Q: The target is a bacterial DUF2089 domain-containing protein.

Target sequence: MRLPSKCPSCGEMLEITELRCPKCGTVVRGHYRLSRFLTLSPEEENFLLIFLISRGNLKEVQERLGISYPTAKARLEELLVSLGLYEEKAKNPLIKEILEKLERGEITSKEAIKLIKEVKKNG

Starting minibinder: MSRLERKLSELRELKRDFREVVRRYKENGDAKAGIRALRKFLLIFIDLLDDDDDDDEVWELIAEVIDEFIEAIRKLRKS

A model of the two together, with the target as the first chain:
């Protein structure tokens, strides 16, 4: 059974307050943070393992998983953000908003491209 | 291979992967996760462009990917 990492009510990161040795019954109590690795989905964990076996070589990751470079890069970026090692770029929230408006039908593809071009130029 | 040809090749690869993601999520019925995954792919791809990339052929291909994104959303939401 996988350790839950987030509160089912509010989404906050859970902590460990008690550990028990199954051999001798010793109980250790405290306020221990979960390792960031325990928060990964099984899919993210598998990608991490493939990345490590590939020794960081995205070309080898592509071969092992049968995916393209943009796909491999996207999954690596997602993994880094999930691990808390990478912050989204400052432009990403702006582009996300444009894409959400496009998704909702609030703007056209032509308007979205214009706005994206403006975000790229002003950065 | 020129820098432009390399960019166009990457865009075409992304487009192929994009279509496969749509197909997979449509079959599995998880439209919300599929839309999030497709949005993230599009964000990464746009981020790969240099600030001064102004080639019409590059932006035409990006327009095609954006149109595919809209079409994919329609397909995923209908399932």
């Amino acid at each position: 059974m996988r350790l839950p990492s987030k509160c089912p009510s509010c989404g906050e990161m859970l902590e460990i307050t008690e550990l028990r040795c199954p051999k001798c019954g010793t109980v250790v109590r405290g306020h221990y943070r979960l390792s960031r690795f325990l928060t990964l989905s099984p899919e993210e964990e598998n990608f991490l393992l493939i990345f490590l076996i590939s020794r960081g070589n995205l070309k080898e990751v592509q071969e092992r998983l049968g995916i393209s470079y943009p796909t491999a890069k996207a999954r690596l970026e997602e993994l880094l953000v999930s691990l808390g090692l990478y912050e989204e770029k400052a432009k990403n929230p702006l582009i996300k908003e444009i894409l959400e408006k496009l998704e909702r039908g609030e703007i056209t593809s032509k308007e979205a491209i214009k706005l994206i071009k403006e975000v790229k130029k002003n950065g | 291979m020129s820098r432009l040809e390399r960019k166009l090749s990457e865009l075409r690869e992304l487009k192929r992967d994009f279509r496969e993601v749509v197909r997979r999520y449509k079959e599995n019925g998880d439209a919300k996760a599929g839309i999030r995954a497709l949005r993230k792919f599009l964000l990464i791809f746009i981020d790969l462009l240099d600030d001064d990339d102004d080639d019409d052929e590059v932006w035409e291909l990006i327009a095609e990917v954006i149109d595919e994104f809209i079409e994919a959303i329609r397909k995923l939401r209908k399932s």

A: All structures and outcomes here are computed predictions, with no experimental check.

Q: Round one puts asparagine in place of Glu10 in the binder's first helix and valine in place of Ile46 in its second. What happens?

A: Glu10 grazes target Pro70, while Ile46 rests against target Ile95 and Ile116 and hydrogen-bonds through its backbone to Lys120. The pair ranks worse, so the starting design remains the reference, the best so far. The variant cannot be placed reliably, and neither substitution can be blamed alone.

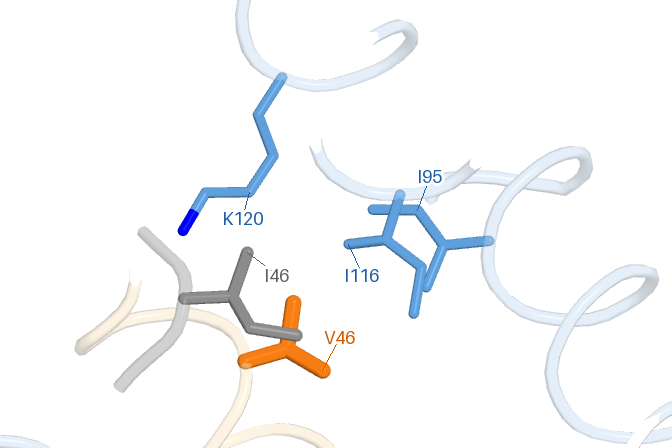
Valine in place of Ile46 near target Ile95, Ile116 and Lys120, with the old side chain gray, the new one orange and target residues blue. Each close-up shows one of several predicted models, with close polar atoms joined by dashes; only those that persist from model to model count as bonds in the text.

Q: What about histidine in place of Leu48, in the second helix?

A: Leu48 has no consistent contact with the target. The ranking hardly moves, and leucine stays. Histidine reaches target Pro70, but binder Asp47 loses its salt bridge to target Lys89, so gains and losses may cancel.

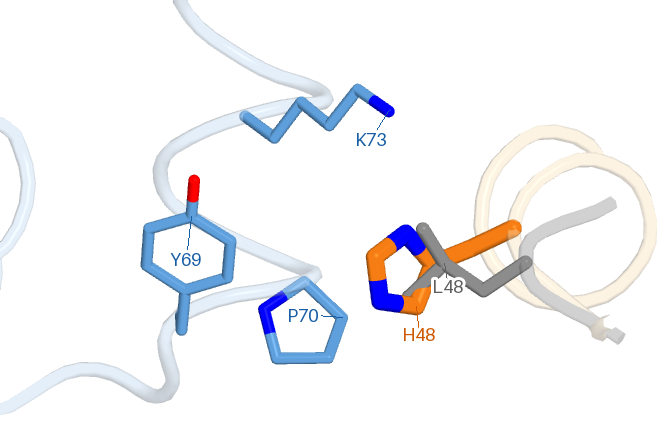
Histidine in place of Leu48, with target Tyr69, Pro70 and Lys73.

Q: Round three has phenylalanine in place of Asp17 and isoleucine in place of Lys40.

A: Asp17, in the first helix, hydrogen-bonds to target Ser68 and Thr71, and Lys40, in the second, lies against target Glu78. This design comes out far ahead in the prediction and becomes the reference. The binder shifts, with Phe17 against target Ala74, Arg75 and Glu78, and Ile40 against target Glu77, Val81 and Tyr86. Binder Glu13 now bonds to the backbone of target Ser68. Hydrophobic side chains probably suit this target helix, where even charged residues offer carbon stems to cover, though this round cannot divide the credit.

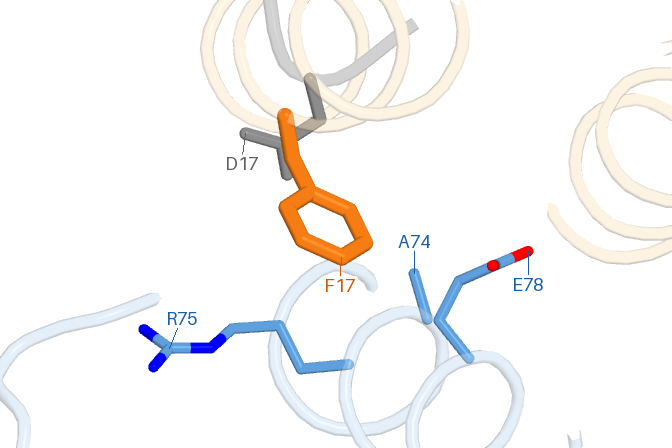
Phenylalanine in place of Asp17 beside target Ala74, Arg75 and Glu78, with the old binder overlaid on the new pose.

Q: And tyrosine in place of Glu10, with serine in place of Leu14?

A: From the first helix, Glu10 now touches target Ser68 and Pro70, and Leu14 touches target Pro70 and Thr71. The result is about level, and neither is kept. Both positions lose steady contact, perhaps offset by new packing from binder Ala37 and Arg39.

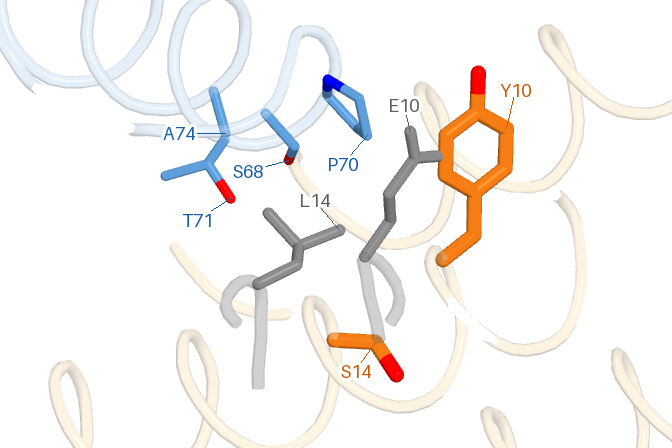
Tyrosine in place of Glu10 and serine in place of Leu14, near target Ser68, Pro70 and Thr71.

Q: How does serine in place of Glu13 fare?

A: This first-helix glutamate lies along target Ile67, Ser68 and Thr71, hydrogen-bonding to both backbone and side chain of Ser68. Serine ranks far worse and is dropped. No dependable pose emerges; plausibly serine is too short to make those bonds.

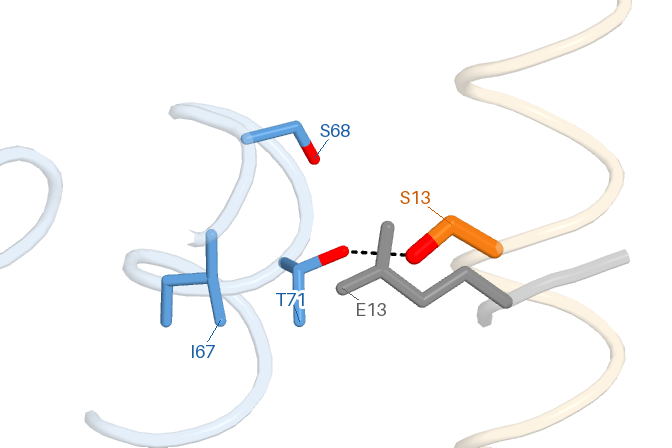
Serine in place of Glu13, with target Ile67, Ser68 and Thr71.

Q: Round six puts lysine in place of Phe18, in the same helix.

A: Phe18 has no steady partner on the target. Lysine comes out behind, so phenylalanine stays. Lysine finds no partner either, while binder Leu14, Phe17 and Val21 each lose some packing. The ring may help hold its helix in position.

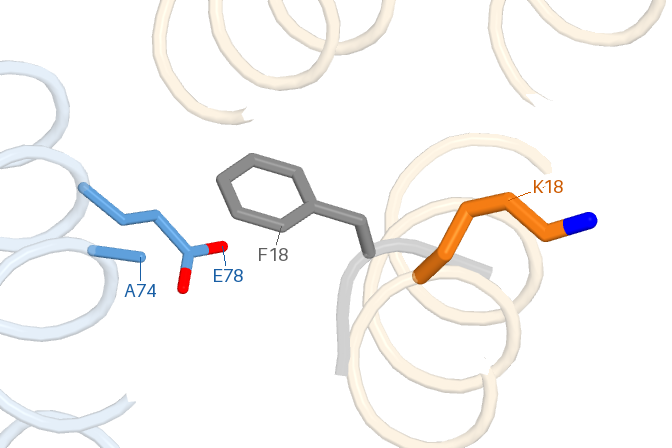
Lysine in place of Phe18, near target Ala74 and Glu78.

Q: What of methionine in place of Leu48 and histidine in place of Ile66?

A: Leu48 now touches target Pro70, and Ile66, in the third helix, meets target Leu102, Ser109 and Ile113. The prediction is essentially a tie, leaving the reference unchanged. Methionine keeps target Pro70 and histidine keeps target Ser109 and Ile113, which may be enough.

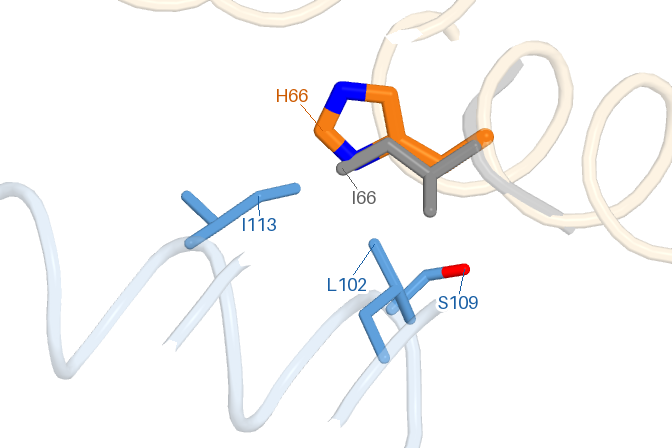
Histidine in place of Ile66, with target Leu102, Ser109 and Ile113.

Q: Next is arginine in place of Glu13, with lysine in place of Arg24.

A: Glu13 bonds to target Ser68, and Arg24, further along the first helix, forms salt bridges with target Glu44 and Glu78. The variant ranks worse and is set aside. Arg13 only brushes target Thr71, and Lys24 bridges to target Glu44 alone. Either loss could be responsible.

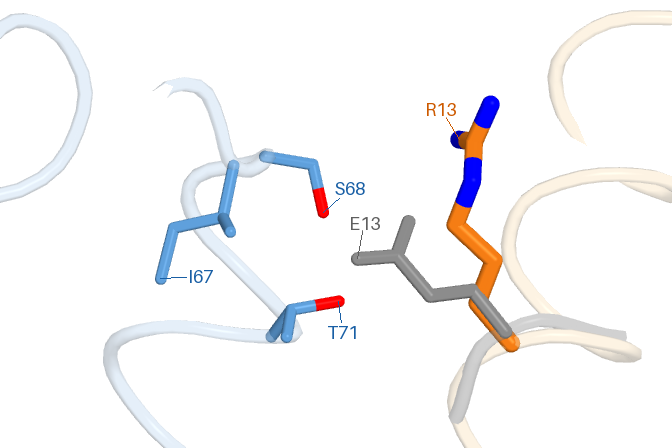
Arginine in place of Glu13, with target Ile67, Ser68 and Thr71.

Q: And tyrosine in place of Glu13, alone?

A: The glutamate again starts out bonded to target Ser68. Tyrosine comes out far behind, without a reliable pose. With serine and arginine also trailing, the target loop seems to favor glutamate's reach and its carboxylate, a good hydrogen-bond acceptor.

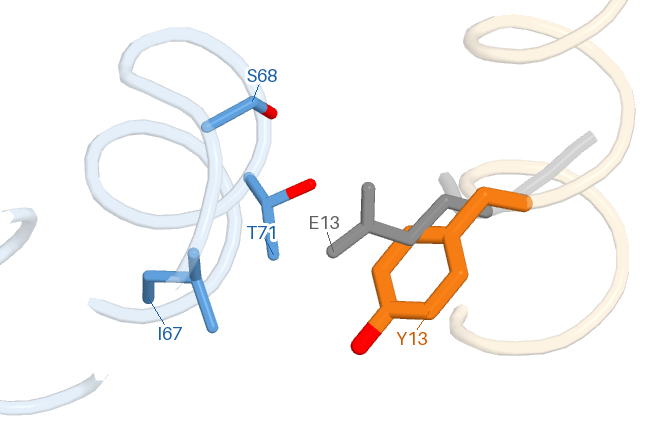
Tyrosine in place of Glu13, with target Ile67, Ser68 and Thr71.

Q: Round ten puts aspartate back in place of Phe17.

A: The ring covers target Ala74, Arg75 and Glu78. The reversal ranks worse, so Phe17 stays. Aspartate gains a salt bridge to target Arg75, apparently a poor trade for the ring's packing. This isolates Phe17 as a contributor in round three.

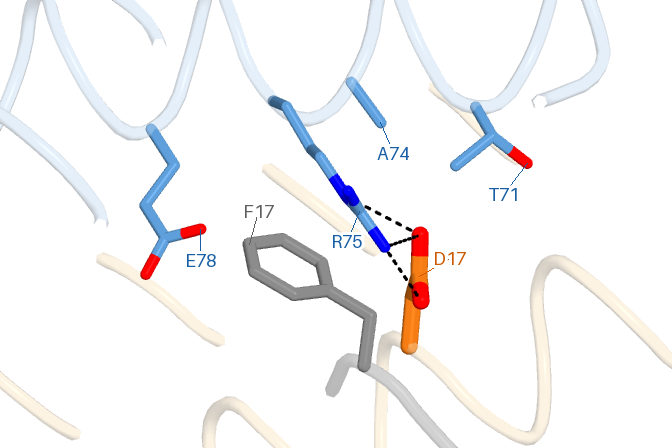
Aspartate in place of Phe17, with target Thr71, Ala74, Arg75 and Glu78.

Q: What follows from glutamine in place of Arg39 and isoleucine in place of Leu49?

A: Arg39, in the second helix, forms a salt bridge with target Glu103, and Leu49, in the following loop, skims target Lys120. The pair ranks better and becomes the reference. Gln39 hydrogen-bonds to the backbone of target Asn92 and lies against Ile95 and Lys96. Ile49 settles against target Lys120 and bonds to it through its own backbone. Either set of contacts might explain the gain.

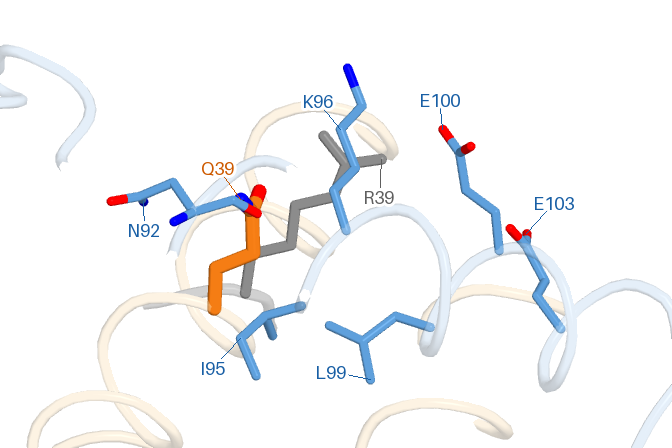
Glutamine in place of Arg39, with target Asn92, Ile95, Lys96 and Glu103.

Q: How about isoleucine in place of Glu10 and asparagine in place of Asp67?

A: Glu10 touches target Ser68 and Pro70, and Asp67, in the third helix, hydrogen-bonds to target Ser109. The design ranks far worse and is discarded. There is no trustworthy pose to explain why.

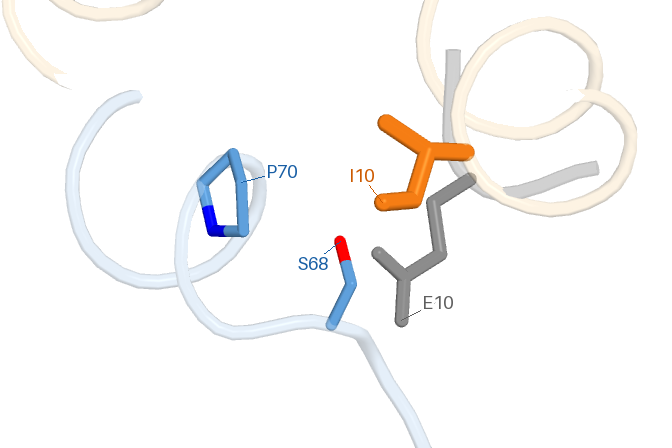
Isoleucine in place of Glu10, with target Ser68 and Pro70.

Q: Round thirteen has tyrosine in place of Arg24 and phenylalanine in place of Tyr25.

A: In the first helix, Arg24 pairs with target Glu44 and Tyr25 hydrogen-bonds to target Glu78. The variant falls far behind in the prediction, and the reference holds. The binder shifts, and neither new ring makes steady contact. Removing both the positive charge and the hydroxyl at position 25 probably releases this acidic patch.

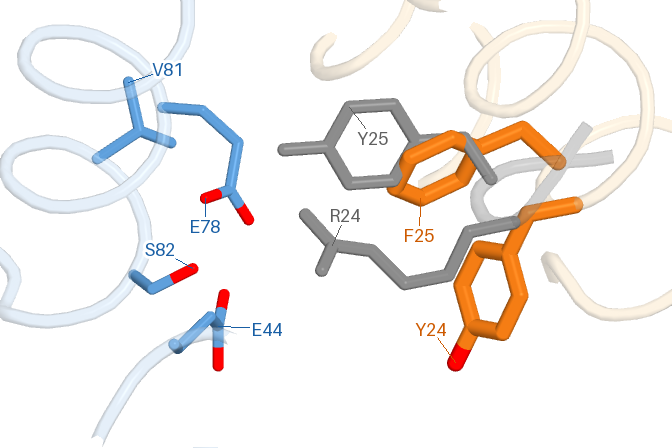
Tyrosine in place of Arg24 and phenylalanine in place of Tyr25, near target Glu44, Glu78, Val81 and Ser82.

Q: What does leucine in place of Trp59 do?

A: The tryptophan, in the third helix, leans on target Ile113 and Lys117. Leucine comes out ahead and joins the reference. It only grazes those residues, but the binder shifts: Arg24 regains target Glu78, Phe41 also meets it, and Gln39 bonds to target Glu103. The smaller side chain may let the binder settle better elsewhere.

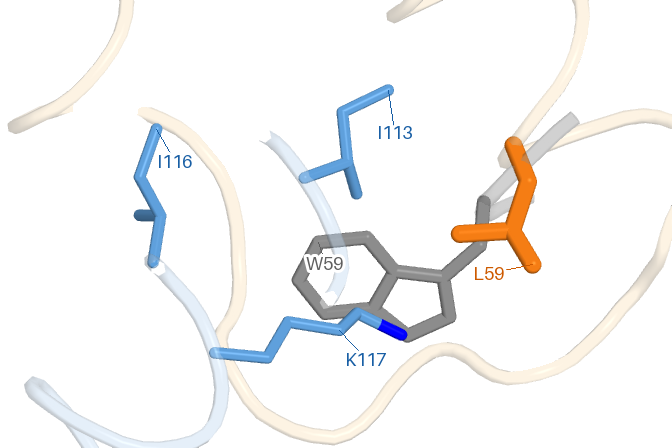
Leucine in place of Trp59, with target Ile113, Ile116 and Lys117.

Q: And arginine back in place of Gln39?

A: Gln39 now hydrogen-bonds to target Glu103. The two designs rank about equally, so glutamine stays. Arginine makes a salt bridge to the same glutamate, suggesting that either partner serves in this pose.

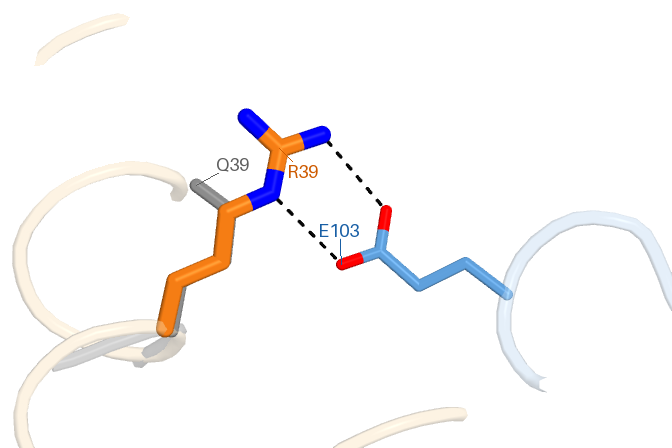
Arginine in place of Gln39, with target Glu103.

Q: Round sixteen puts proline in place of Asp51.

A: This loop aspartate rests against target Lys120. The ranking is much the same, and proline is not adopted. It touches target Lys120 and Lys121, so the negative charge here appears dispensable.

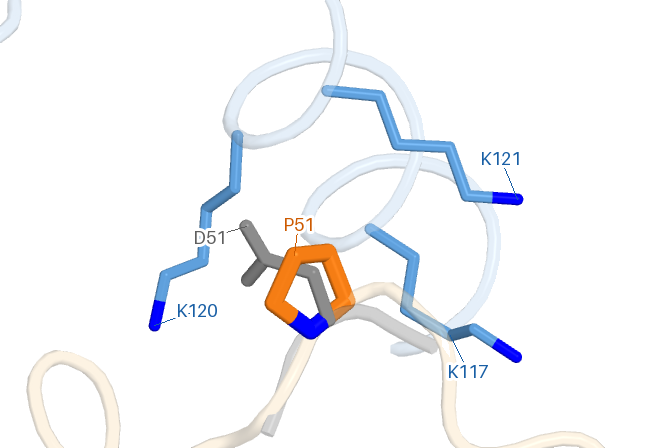
Proline in place of Asp51, with target Lys117, Lys120 and Lys121.

Q: What about alanine in place of Ile49 and leucine in place of Ile66?

A: The backbone of Ile49 bonds to target Lys120, and Ile66 sits against target Leu102, Ser109 and Ile113. The pair ranks worse, so both isoleucines remain. Those contacts all survive and so do not explain the drop. Losses elsewhere, including the bond from binder Gln39 to target Glu103, might contribute.

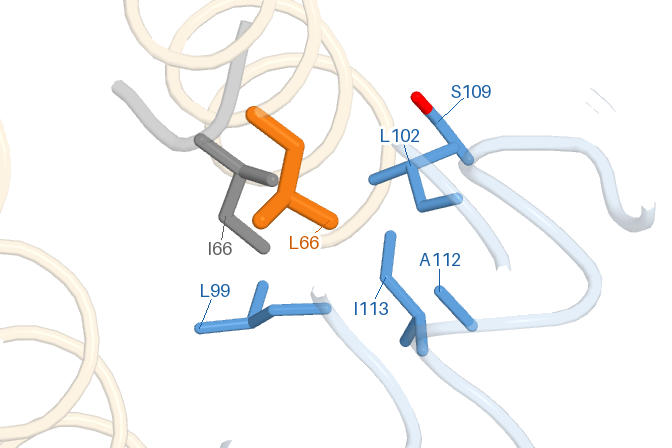
Leucine in place of Ile66, with target Leu102, Ser109 and Ile113.

Q: And leucine in place of Arg36, with arginine in place of Ile73?

A: Arg36, in the second helix, scarcely reaches target Glu88, and Ile73, in the third, touches target Glu103. This design comes out far behind and is not kept. Leu36 meets target Val81 and Tyr86, and Arg73 forms a salt bridge with target Glu103. However, binder Gln39 loses its bond to that glutamate, and binder Phe41 loses target Glu78 and Val81. The new side chains may compete with existing contacts.

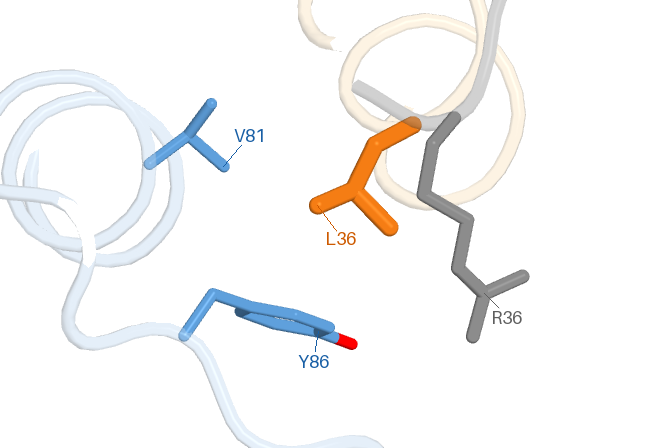
Leucine in place of Arg36 beside target Val81 and Tyr86, with the old binder overlaid on the new pose.

Q: Which design is best overall?

A: The one from round fourteen, which ranks far better than the start and has a confidently predicted interface. It carries Phe17, Gln39, Ile40, Ile49 and Leu59.

Final sequence: MSRLERKLSELRELKRFFREVVRRYKENGDAKAGIRALQIFLLIFIDLIDDDDDDDEVLELIAEVIDEFIEAIRKLRKS

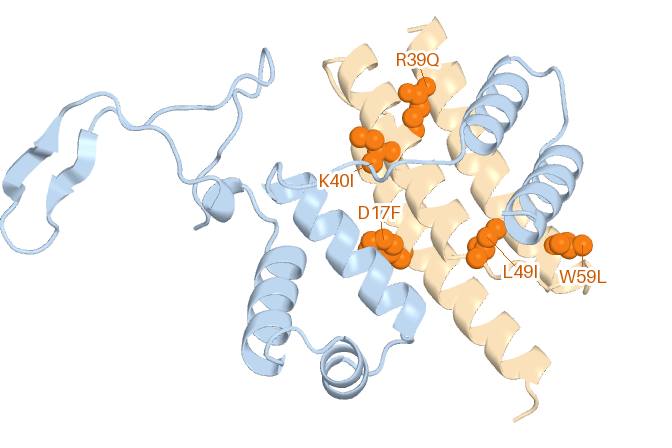
The final complex, with the target pale blue, the binder pale orange and side chains that differ from the start as orange spheres.

Q: What does this target want from a binder?

A: In the binder's first helix, the predictions favor Glu13 bonding to the target's Ser68 loop, Phe17 covering target Ala74 to Glu78, and Phe18 beside it. They also favor keeping Arg24 and Tyr25 near the target's acidic patch, though these are never changed singly.

Hydrophobic side chains line much of the remaining modelled interface: binder Ile40 and Ile44 on target Tyr86, binder Leu42 and Leu43 on target Leu99, binder Ile46 on target Ile116, and binder Ile66 on target Leu102 and Ile113. Binder position 39 accepts glutamine or arginine opposite target Glu103, and the backbone at position 49 holds target Lys120.

The predictions disfavor serine or tyrosine at binder position 13, aspartate at 17, lysine at 18, and bulky tryptophan at 59. An added salt bridge does not by itself ensure a better rank.